# Nanobody substitutions at the interface with a TumE family protein

The target was a toxin-antitoxin system TumE family protein from Bacillaceae.

Target sequence: MIQNATNFTVIQLEFGDVILDIRDGDGSGRTSTGLTQRKLIKLIDGSYIRIREHLSKSSEIDLYFYDWFGPDGKELLKFHSENHDEDKRYQTKTEPFHIHIPEELRLSSMTRLPNYNHRDLYGILEFVRLHLTLIQIYR

Starting nanobody, numbered sequentially: QVQLQESGGGLVQAGGSLRLSCAASGNISSDRNMGWYRQAPGKEREFVAGITPYRTNYADSVKGRFTISRDNAKNTVYLQMNSLKPEDTAVYYCAAYDRVKRELYWGQGTQVTVSS

Structure prediction before any mutation:
């Protein structure tokens, strides 16, 4: 499946109910380049998503990393598209799309989860918005 | 065809106020989010304020000074800008995102110039 580079204006407007700010750069001191988009999305609960998209010359996503962190900086979920063709331990039914869980929460030797439905940033933020909505109800 | 028309820009002294308007025409769905962006010379276009049916959102640099609002009967969104500073000088663009069609529309922009 071919995905075009994320339009962060669309992301800002579509998810304006949960996004506080989208900043260039991923917090490492690096900002976007012509073939790599790097953004930080701050969410209303203080959590944030680090964005890295590696782009082809036709502005299609070759590889992405969308890493979601709690307000304290602890990782929550990471949504990656990196290929693991040479190591079956890291392969899932949805390769190259997979979800990383925090190391302390892993059950057994499994290091990756399949990603059936959250394969682009739009879908991931829909899931995040649902989660944030549920937390607001039970506060 | 959706068209966005900004108005209300101009020259104002620091500390002053302006109110920008953005009237939308054409076939845009009621399920839409609106926003204001601005672009100063030599800089990238940046988010200023957004409004959804449920909430408003502001860039840190304008929070407390700018207010976005909407009049659905007139299909118009507003940006009230108070306590203006020279660094607010920019071309201000209205944006509309139709969530049904998943389409983004832009106005042509209106110049705001804040003199010291």
């Amino acid at each position: 499946m071919i995905q075009n580079a994320t339009n962060f204006t669309v992301i800002q407007l579509e998810f304006g109910d949960v996004i506080l700010d989208i900043r260039d750069g991923d917090g490492s001191g690096r900002t976007s380049t012509g073939l790599t988009q790097r953004k930080l999305i701050k969410l209303i609960d203080g959590s944030y998503i680090r964005i890295r998209e590696h782009l082809s010359k036709s502005s299609e996503i070759d590889l992405y990393f969308y890493d979601w962190f709690g307000p304290d900086g602890k990782e929550l979920l990471k949504f990656h598209s990196e290929n693991h063709d040479e190591d079956k331990r890291y392969q899932t039914k949805t390769e190259p799309f997979h979800i990383h869980i925090p190391e302390e929460l892993r059950l057994s030797s499994m290091t990756r989860l399949p990603n059936y439905n959250h394969r682009d940033l739009y879908g991931i933020l829909e899931f995040v918005r649902l989660h944030l909505t549920l937390i607001q109800i039970y506060r | 065809q959706v068209q966005l028309q900004e108005s209300g820009g101009g020259l104002v002294q620091a500390g002053g106020s302006l109110r920008l308007s953005c009237a939308a025409s054409g076939n845009i769905s009621s399920d839409r989010n609106m926003g204001w962006y601005r672009q100063a010379p030599g800089k990238e276009r940046e988010f200023v304020a957004g409004i959804t049916p449920y909430r408003t959102n502001y860039a840190d640099s304008v929070k407390g000074r700018f207010t976005i609002s909407r009049d659905n009967a007139k299909n118009t969104v507003y940006l009230q800008m108070n306590s203006l500073k020279p660094e607010d000088t920019a071309v201000y663009y209205c944006a509309a995102y139709d969530r049904v069609k998943r389409e983004l529309y832009w106005g042509q922009g209106t110049q705001v110039t804040v003199s010291s």

All structures and changes in binding were predicted by computation, and none was measured experimentally.

## CDR1 at the target helix

Step 1 introduced N33E in CDR1, where the asparagine lay against target L13 and hydrogen-bonded to its backbone. The calculation strongly disfavored the substitution, and no reliable binding mode emerged. Glutamate cannot donate a hydrogen bond as an amide does, and its charge was probably unwelcome near target E14.

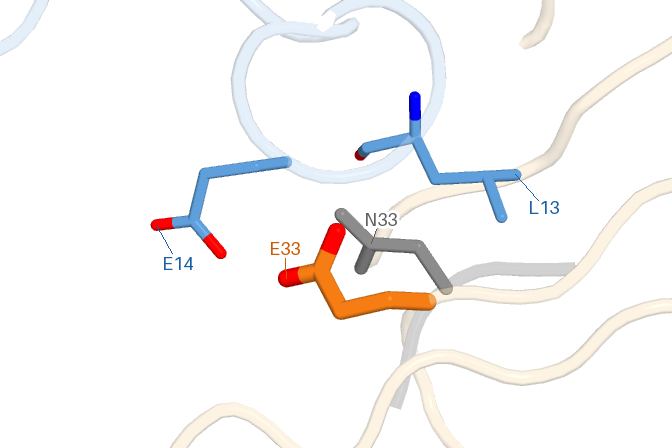
N33E beside target L13 and E14, with the old side chain in gray, the new one in orange and target residues in blue. These views use one predicted model apiece and draw its polar contacts as dashes; the text counts only contacts that most of the models share.

Step 2 replaced the same asparagine, with its hold on target L13, by the similarly sized aspartate (N33D). This was predicted to impair binding severely, again leaving the docking uncertain. Extra length was therefore unlikely to explain step 1 by itself, which pointed to the negative charge or the missing donor.

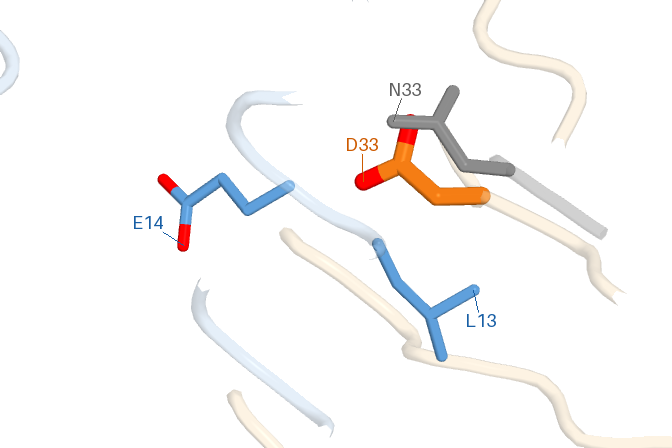
N33D with target L13 and E14.

## The CDR loops along the helix and adjoining loop

Step 3 combined Y54R+R99K. Y54 in CDR2 had no persistent contact, while R99 in CDR3 formed a salt bridge with target E14 close to the like-charged target R129. The pair was predicted to stabilize the complex and was carried forward. R54 rested against target D17, and K99 retained both the salt bridge and the proximity to R129. Binder N33 and R55 gained hydrogen bonds to the backbone of target E14 and I19, respectively, although binder Y37 left target L13. A positive charge beside the acidic loop may have helped, but neither substitution was tested alone.

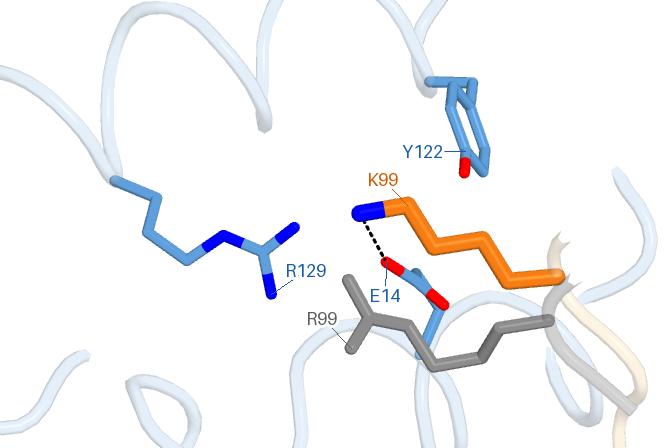
R99K with target E14, Y122 and R129.

In step 4, R55N+N57Q altered two CDR2 residues. R55 had lain against target D17 and hydrogen-bonded to the backbone of G16 and I19, and N57 had also bonded to that of I19. The combination was computed to be highly unfavorable. Q57 kept the bond to I19 and met G16, but N55 only grazed the loop. Losing the reach and hydrogen bonds of arginine was a plausible cause, though the glutamine may have contributed.

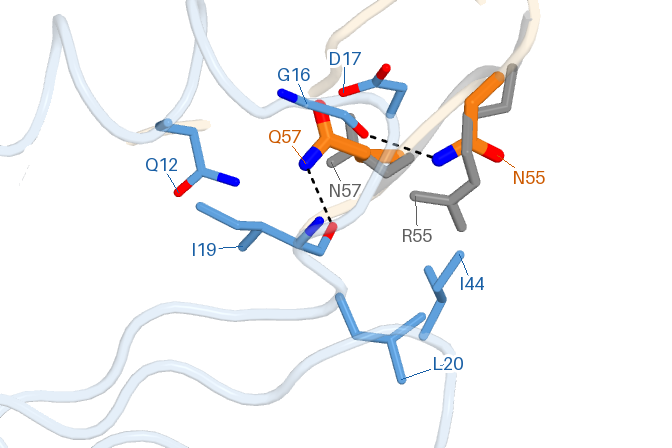
R55N+N57Q with target residues including G16, D17 and I19.

Step 5 tested N33F+L104T. N33 now bonded to the backbone of both target L13 and E14, and L104 in CDR3 sat against target T9 and V10. These substitutions were predicted to destabilize the complex greatly, and the nanobody could not be placed with confidence. A bulky ring in place of the amide, reduced hydrophobic contact at position 104, or both could have been responsible.

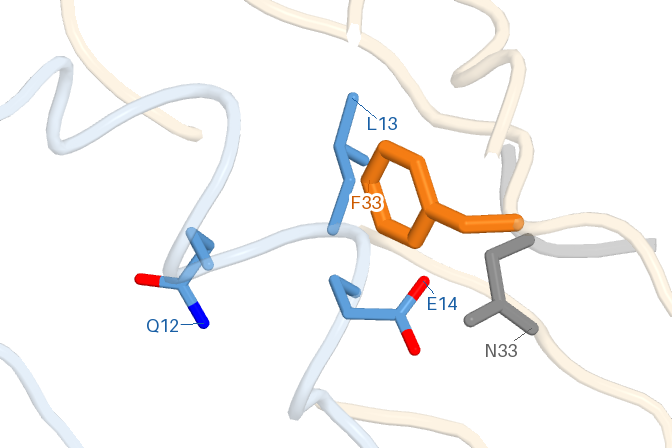
N33F overlaid on the earlier design's pose, with target Q12, L13 and E14.

Step 6 made E103Q at a CDR3 position with no lasting target contact. It was favored by the calculation and joined Y54R+R99K in the best design so far. Q103 also stayed clear of the target, so contacts did not explain the gain. Removing a negative charge may have eased the approach to an acidic surface.

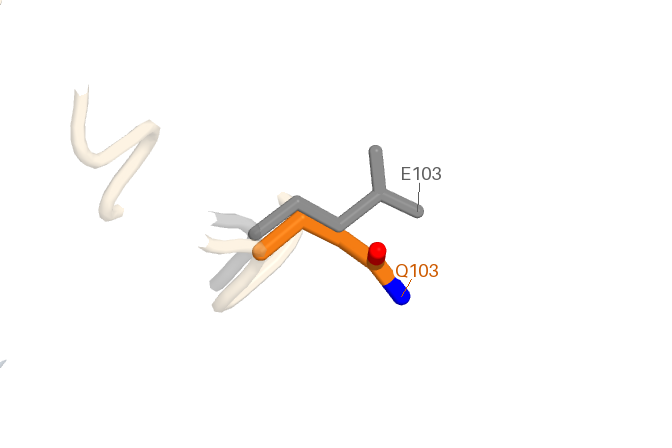
E103Q, with no target residue near enough to be drawn.

Step 7, T52G, removed a CDR2 side chain that rested on target G16. The substitution was predicted to be harmful. G52 made no consistent contact, binder R55 lost its bonds to the backbone of target G16 and I19, and binder N33 lost its bond to target E14. The threonine thus appeared to help position its neighbors.

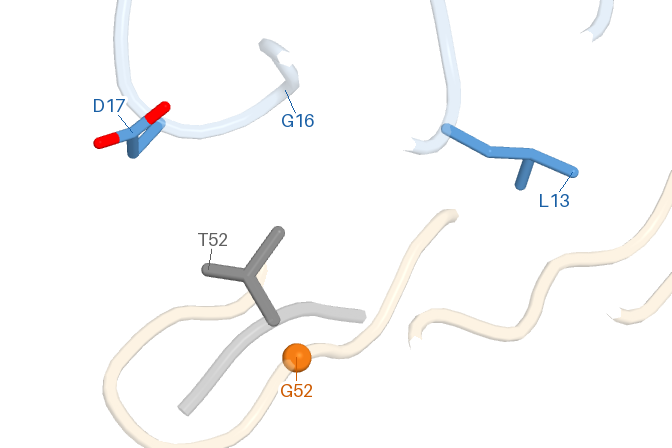
T52G with target L13, G16 and D17.

Step 8 placed valine at the asparagine that bonded to the backbone of target L13 and E14 (N33V). Binding was predicted to be heavily impaired. V33 still touched L13 but made neither hydrogen bond, and the salt bridge from binder K99 to target E14 disappeared. Since an uncharged residue fared as poorly as the acidic ones, the amide's hydrogen bonding was probably the essential feature.

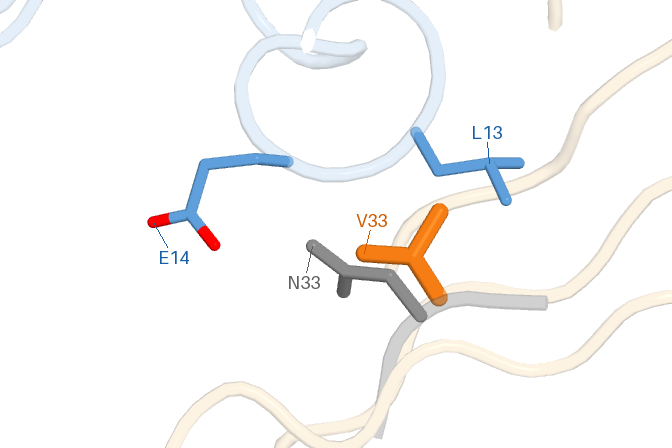
N33V with target L13 and E14.

In step 9, Y97K replaced a CDR3 tyrosine that contacted target V10, L13, E14 and Y122. The calculation disfavored it. K97 formed a salt bridge with E14 while binder K99 lost its own, suggesting that the two lysines competed for one carboxylate. New interactions from binder Y37 to the backbone of target T9, and from binder R102 to target D120, did not compensate.

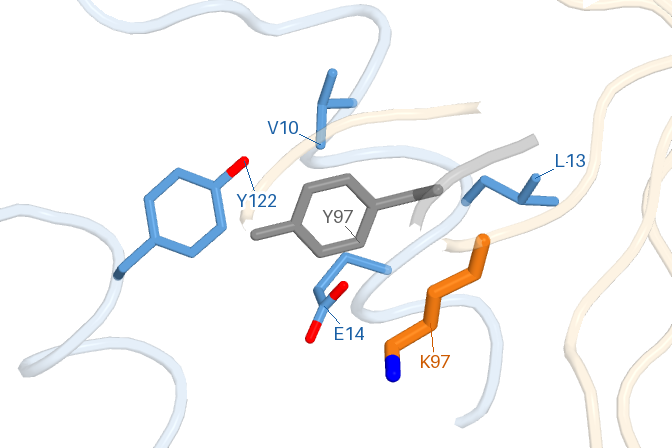
Y97K with target V10, L13, E14 and Y122.

Step 10, N57G, removed the CDR2 amide bonded to the backbone of target I19. This was computed to be unfavorable. G57 had no regular partner, binder K99 disengaged from target E14, and binder N33 lost its bond to that residue. Despite a new salt bridge between binder D60 and target R23, the missing anchor or the flexibility of glycine may have let the interface shift.

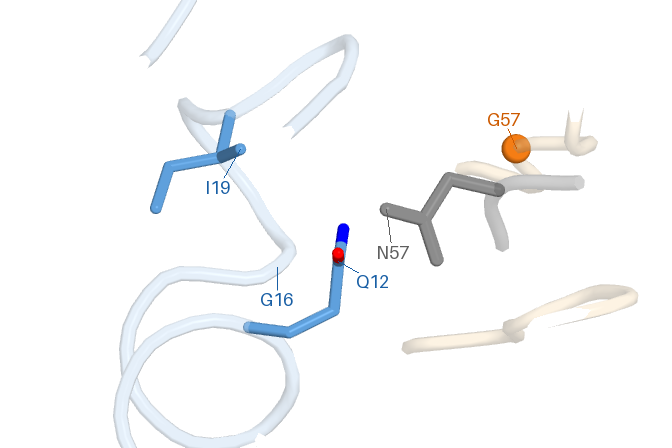
N57G with target Q12, G16 and I19.

Step 11 paired M34L+R55S. M34 in CDR1 made only marginal contact with target L13, whereas R55 engaged target G16, D17 and I19. Together they were predicted to destabilize the complex. L34 remained peripheral, and S55 touched D17 without the backbone bonds. Binder N57 also lost its bond to I19. As in step 4, a short residue seemed unable to replace arginine, although its effect was not isolated.

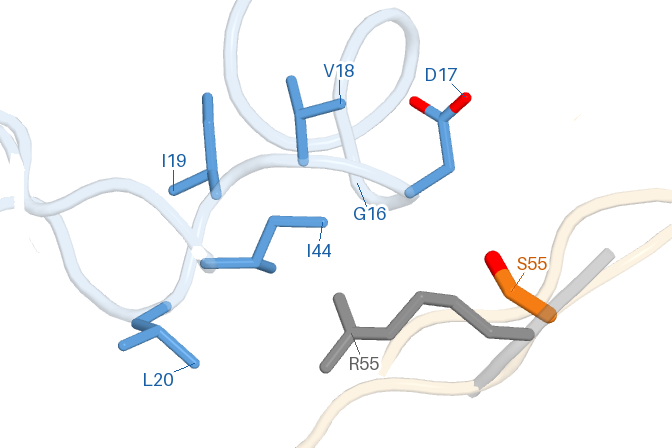
R55S with target residues including G16, D17 and I19.

Step 12 changed that methionine alone (M34S), at the fringe of target L13. The substitution was predicted to be harmful. S34 was equally marginal, but the salt bridge between binder K99 and target E14 was lost. Position 34 commonly faces the nanobody core, so a small polar residue may have weakened support for the loops.

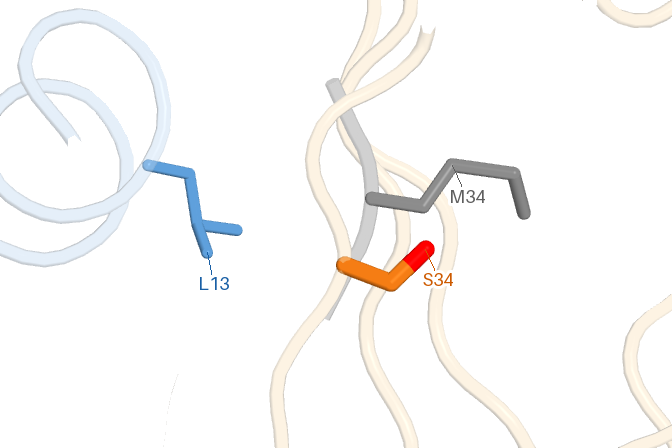
M34S with target L13.

Step 13 introduced N57S+Y97G, replacing the amide bonded to target I19 and the ring that contacted target V10, L13, E14 and Y122. The pair was predicted to be harmless but no better, and was not retained. Both new residues only brushed the target, and binder K99 let go of target E14. Binder Y37 gained a bond to the backbone of target T9, and binder R54 one to target T133, perhaps offsetting these losses. The tyrosine appeared dispensable in this setting despite its many contacts.

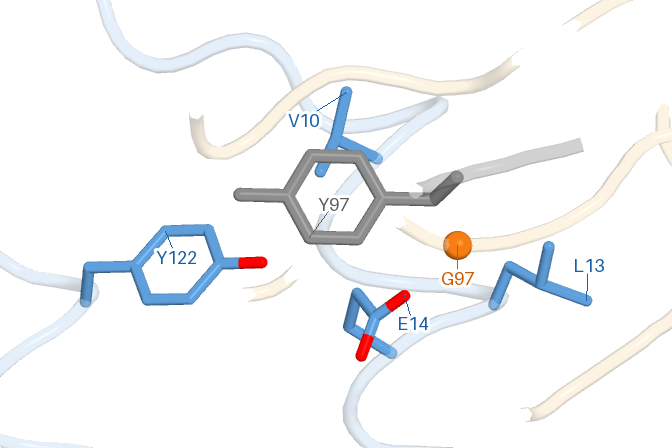
Y97G with target V10, L13, E14 and Y122.

Step 14, T52Q, lengthened the side chain resting on target G16. It was disfavored by the calculation. Q52 reached the backbone of target L13, but binder N33 and R55 lost the same hydrogen bonds as in step 7. The new bond apparently came at the expense of a more useful network.

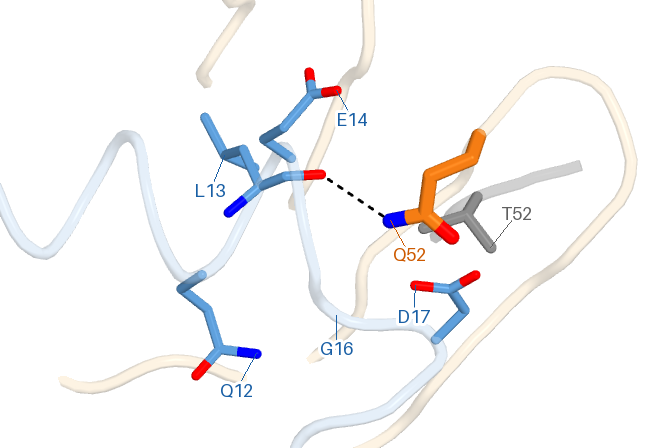
T52Q with target residues including L13, G16 and D17.

In step 15, G35V added a branched side chain at the end of CDR1, where glycine had only skirted target L13. This was computed to be very unfavorable and gave no dependable arrangement of the complex. The valine may have filled space needed by L13.

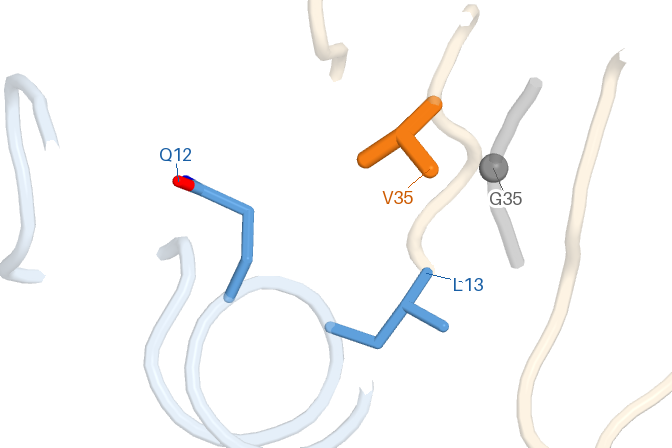
G35V with target Q12 and L13.

Step 16, Y97N, exchanged the ring contacting target V10, L13, E14 and Y122 for a small amide. It was predicted to improve binding and was added to the best design so far. N97 hydrogen-bonded to E14 and, unlike K97, left the salt bridge from binder K99 intact. Binder R55 reached target I44, while binder Y37 and R102 gained the interactions seen in step 9. A neutral donor probably allowed positions 97 and 99 to share the carboxylate.

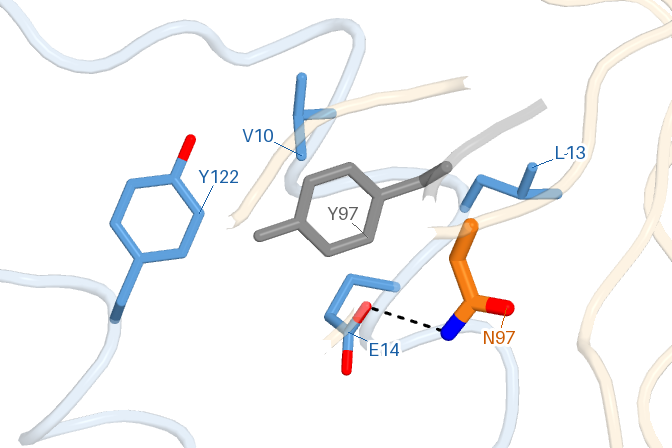
Y97N with target V10, L13, E14 and Y122.

Step 17 combined G35L+R54W. G35 lay at the edge of target L13, and R54 by then hydrogen-bonded to target Q136. The pair was predicted to be very harmful, with no well-defined pose. Crowding at position 35 would agree with step 15, but losing the arginine could also have mattered.

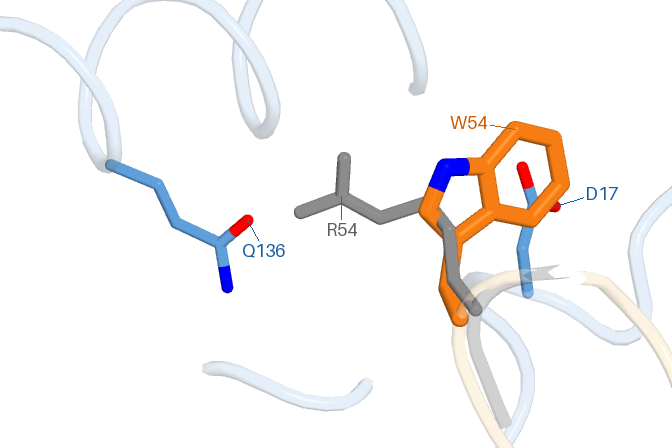
R54W overlaid on the earlier design's pose, with target D17 and Q136.

Step 18 made T52I, at a threonine now touching target G16 and D17. The substitution was predicted to impair binding. I52 preserved both contacts, yet binder R55 and N57 lost their bonds to the backbone of target I19. Every replacement at position 52 had broken the bond from R55 to I19, suggesting that threonine's size and polarity suited this junction.

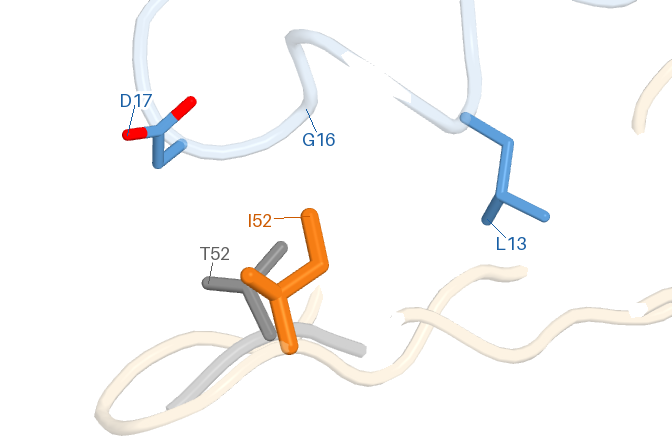
T52I with target L13, G16 and D17.

## The interface as a whole

The best design overall carried Y54R+Y97N+R99K+E103Q. Its interface was modelled with confidence, and it was predicted to bind far better than the starting nanobody.

Final sequence: QVQLQESGGGLVQAGGSLRLSCAASGNISSDRNMGWYRQAPGKEREFVAGITPRRTNYADSVKGRFTISRDNAKNTVYLQMNSLKPEDTAVYYCAANDKVKRQLYWGQGTQVTVSS

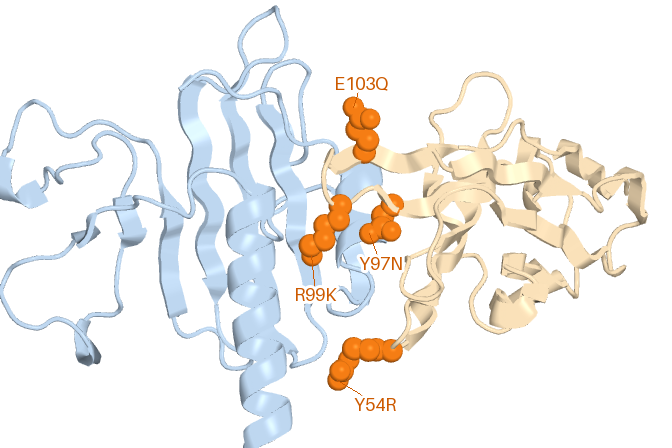
The final complex, with the target in pale blue, the binder in pale orange and side chains differing from the start as orange spheres.

At the target helix, the predictions favored an amide at binder position 33 for the backbone of L13 and E14. The side chain of target E14 was best served by a neutral donor at binder position 97 and a positive residue at 99. Binder Y37, F47, L104 and W106 supplied aromatic and aliphatic contacts along target T9, V10, Q12 and L13, although none was varied alone.

At the target loop containing G16, D17 and I19, the predictions favored threonine at binder position 52, a long hydrogen-bond donor such as arginine at 55, and asparagine at 57, whose replacement was tolerated only alongside Y97G. Binder R54 and R102 added polar contacts with target Q136 and D120, and neutral glutamine was preferred to glutamate at 103. The calculations argued against acidic or hydrophobic residues at binder position 33, a small polar residue at 34, added bulk at 35, smaller or larger residues at 52, and a second lysine competing for target E14.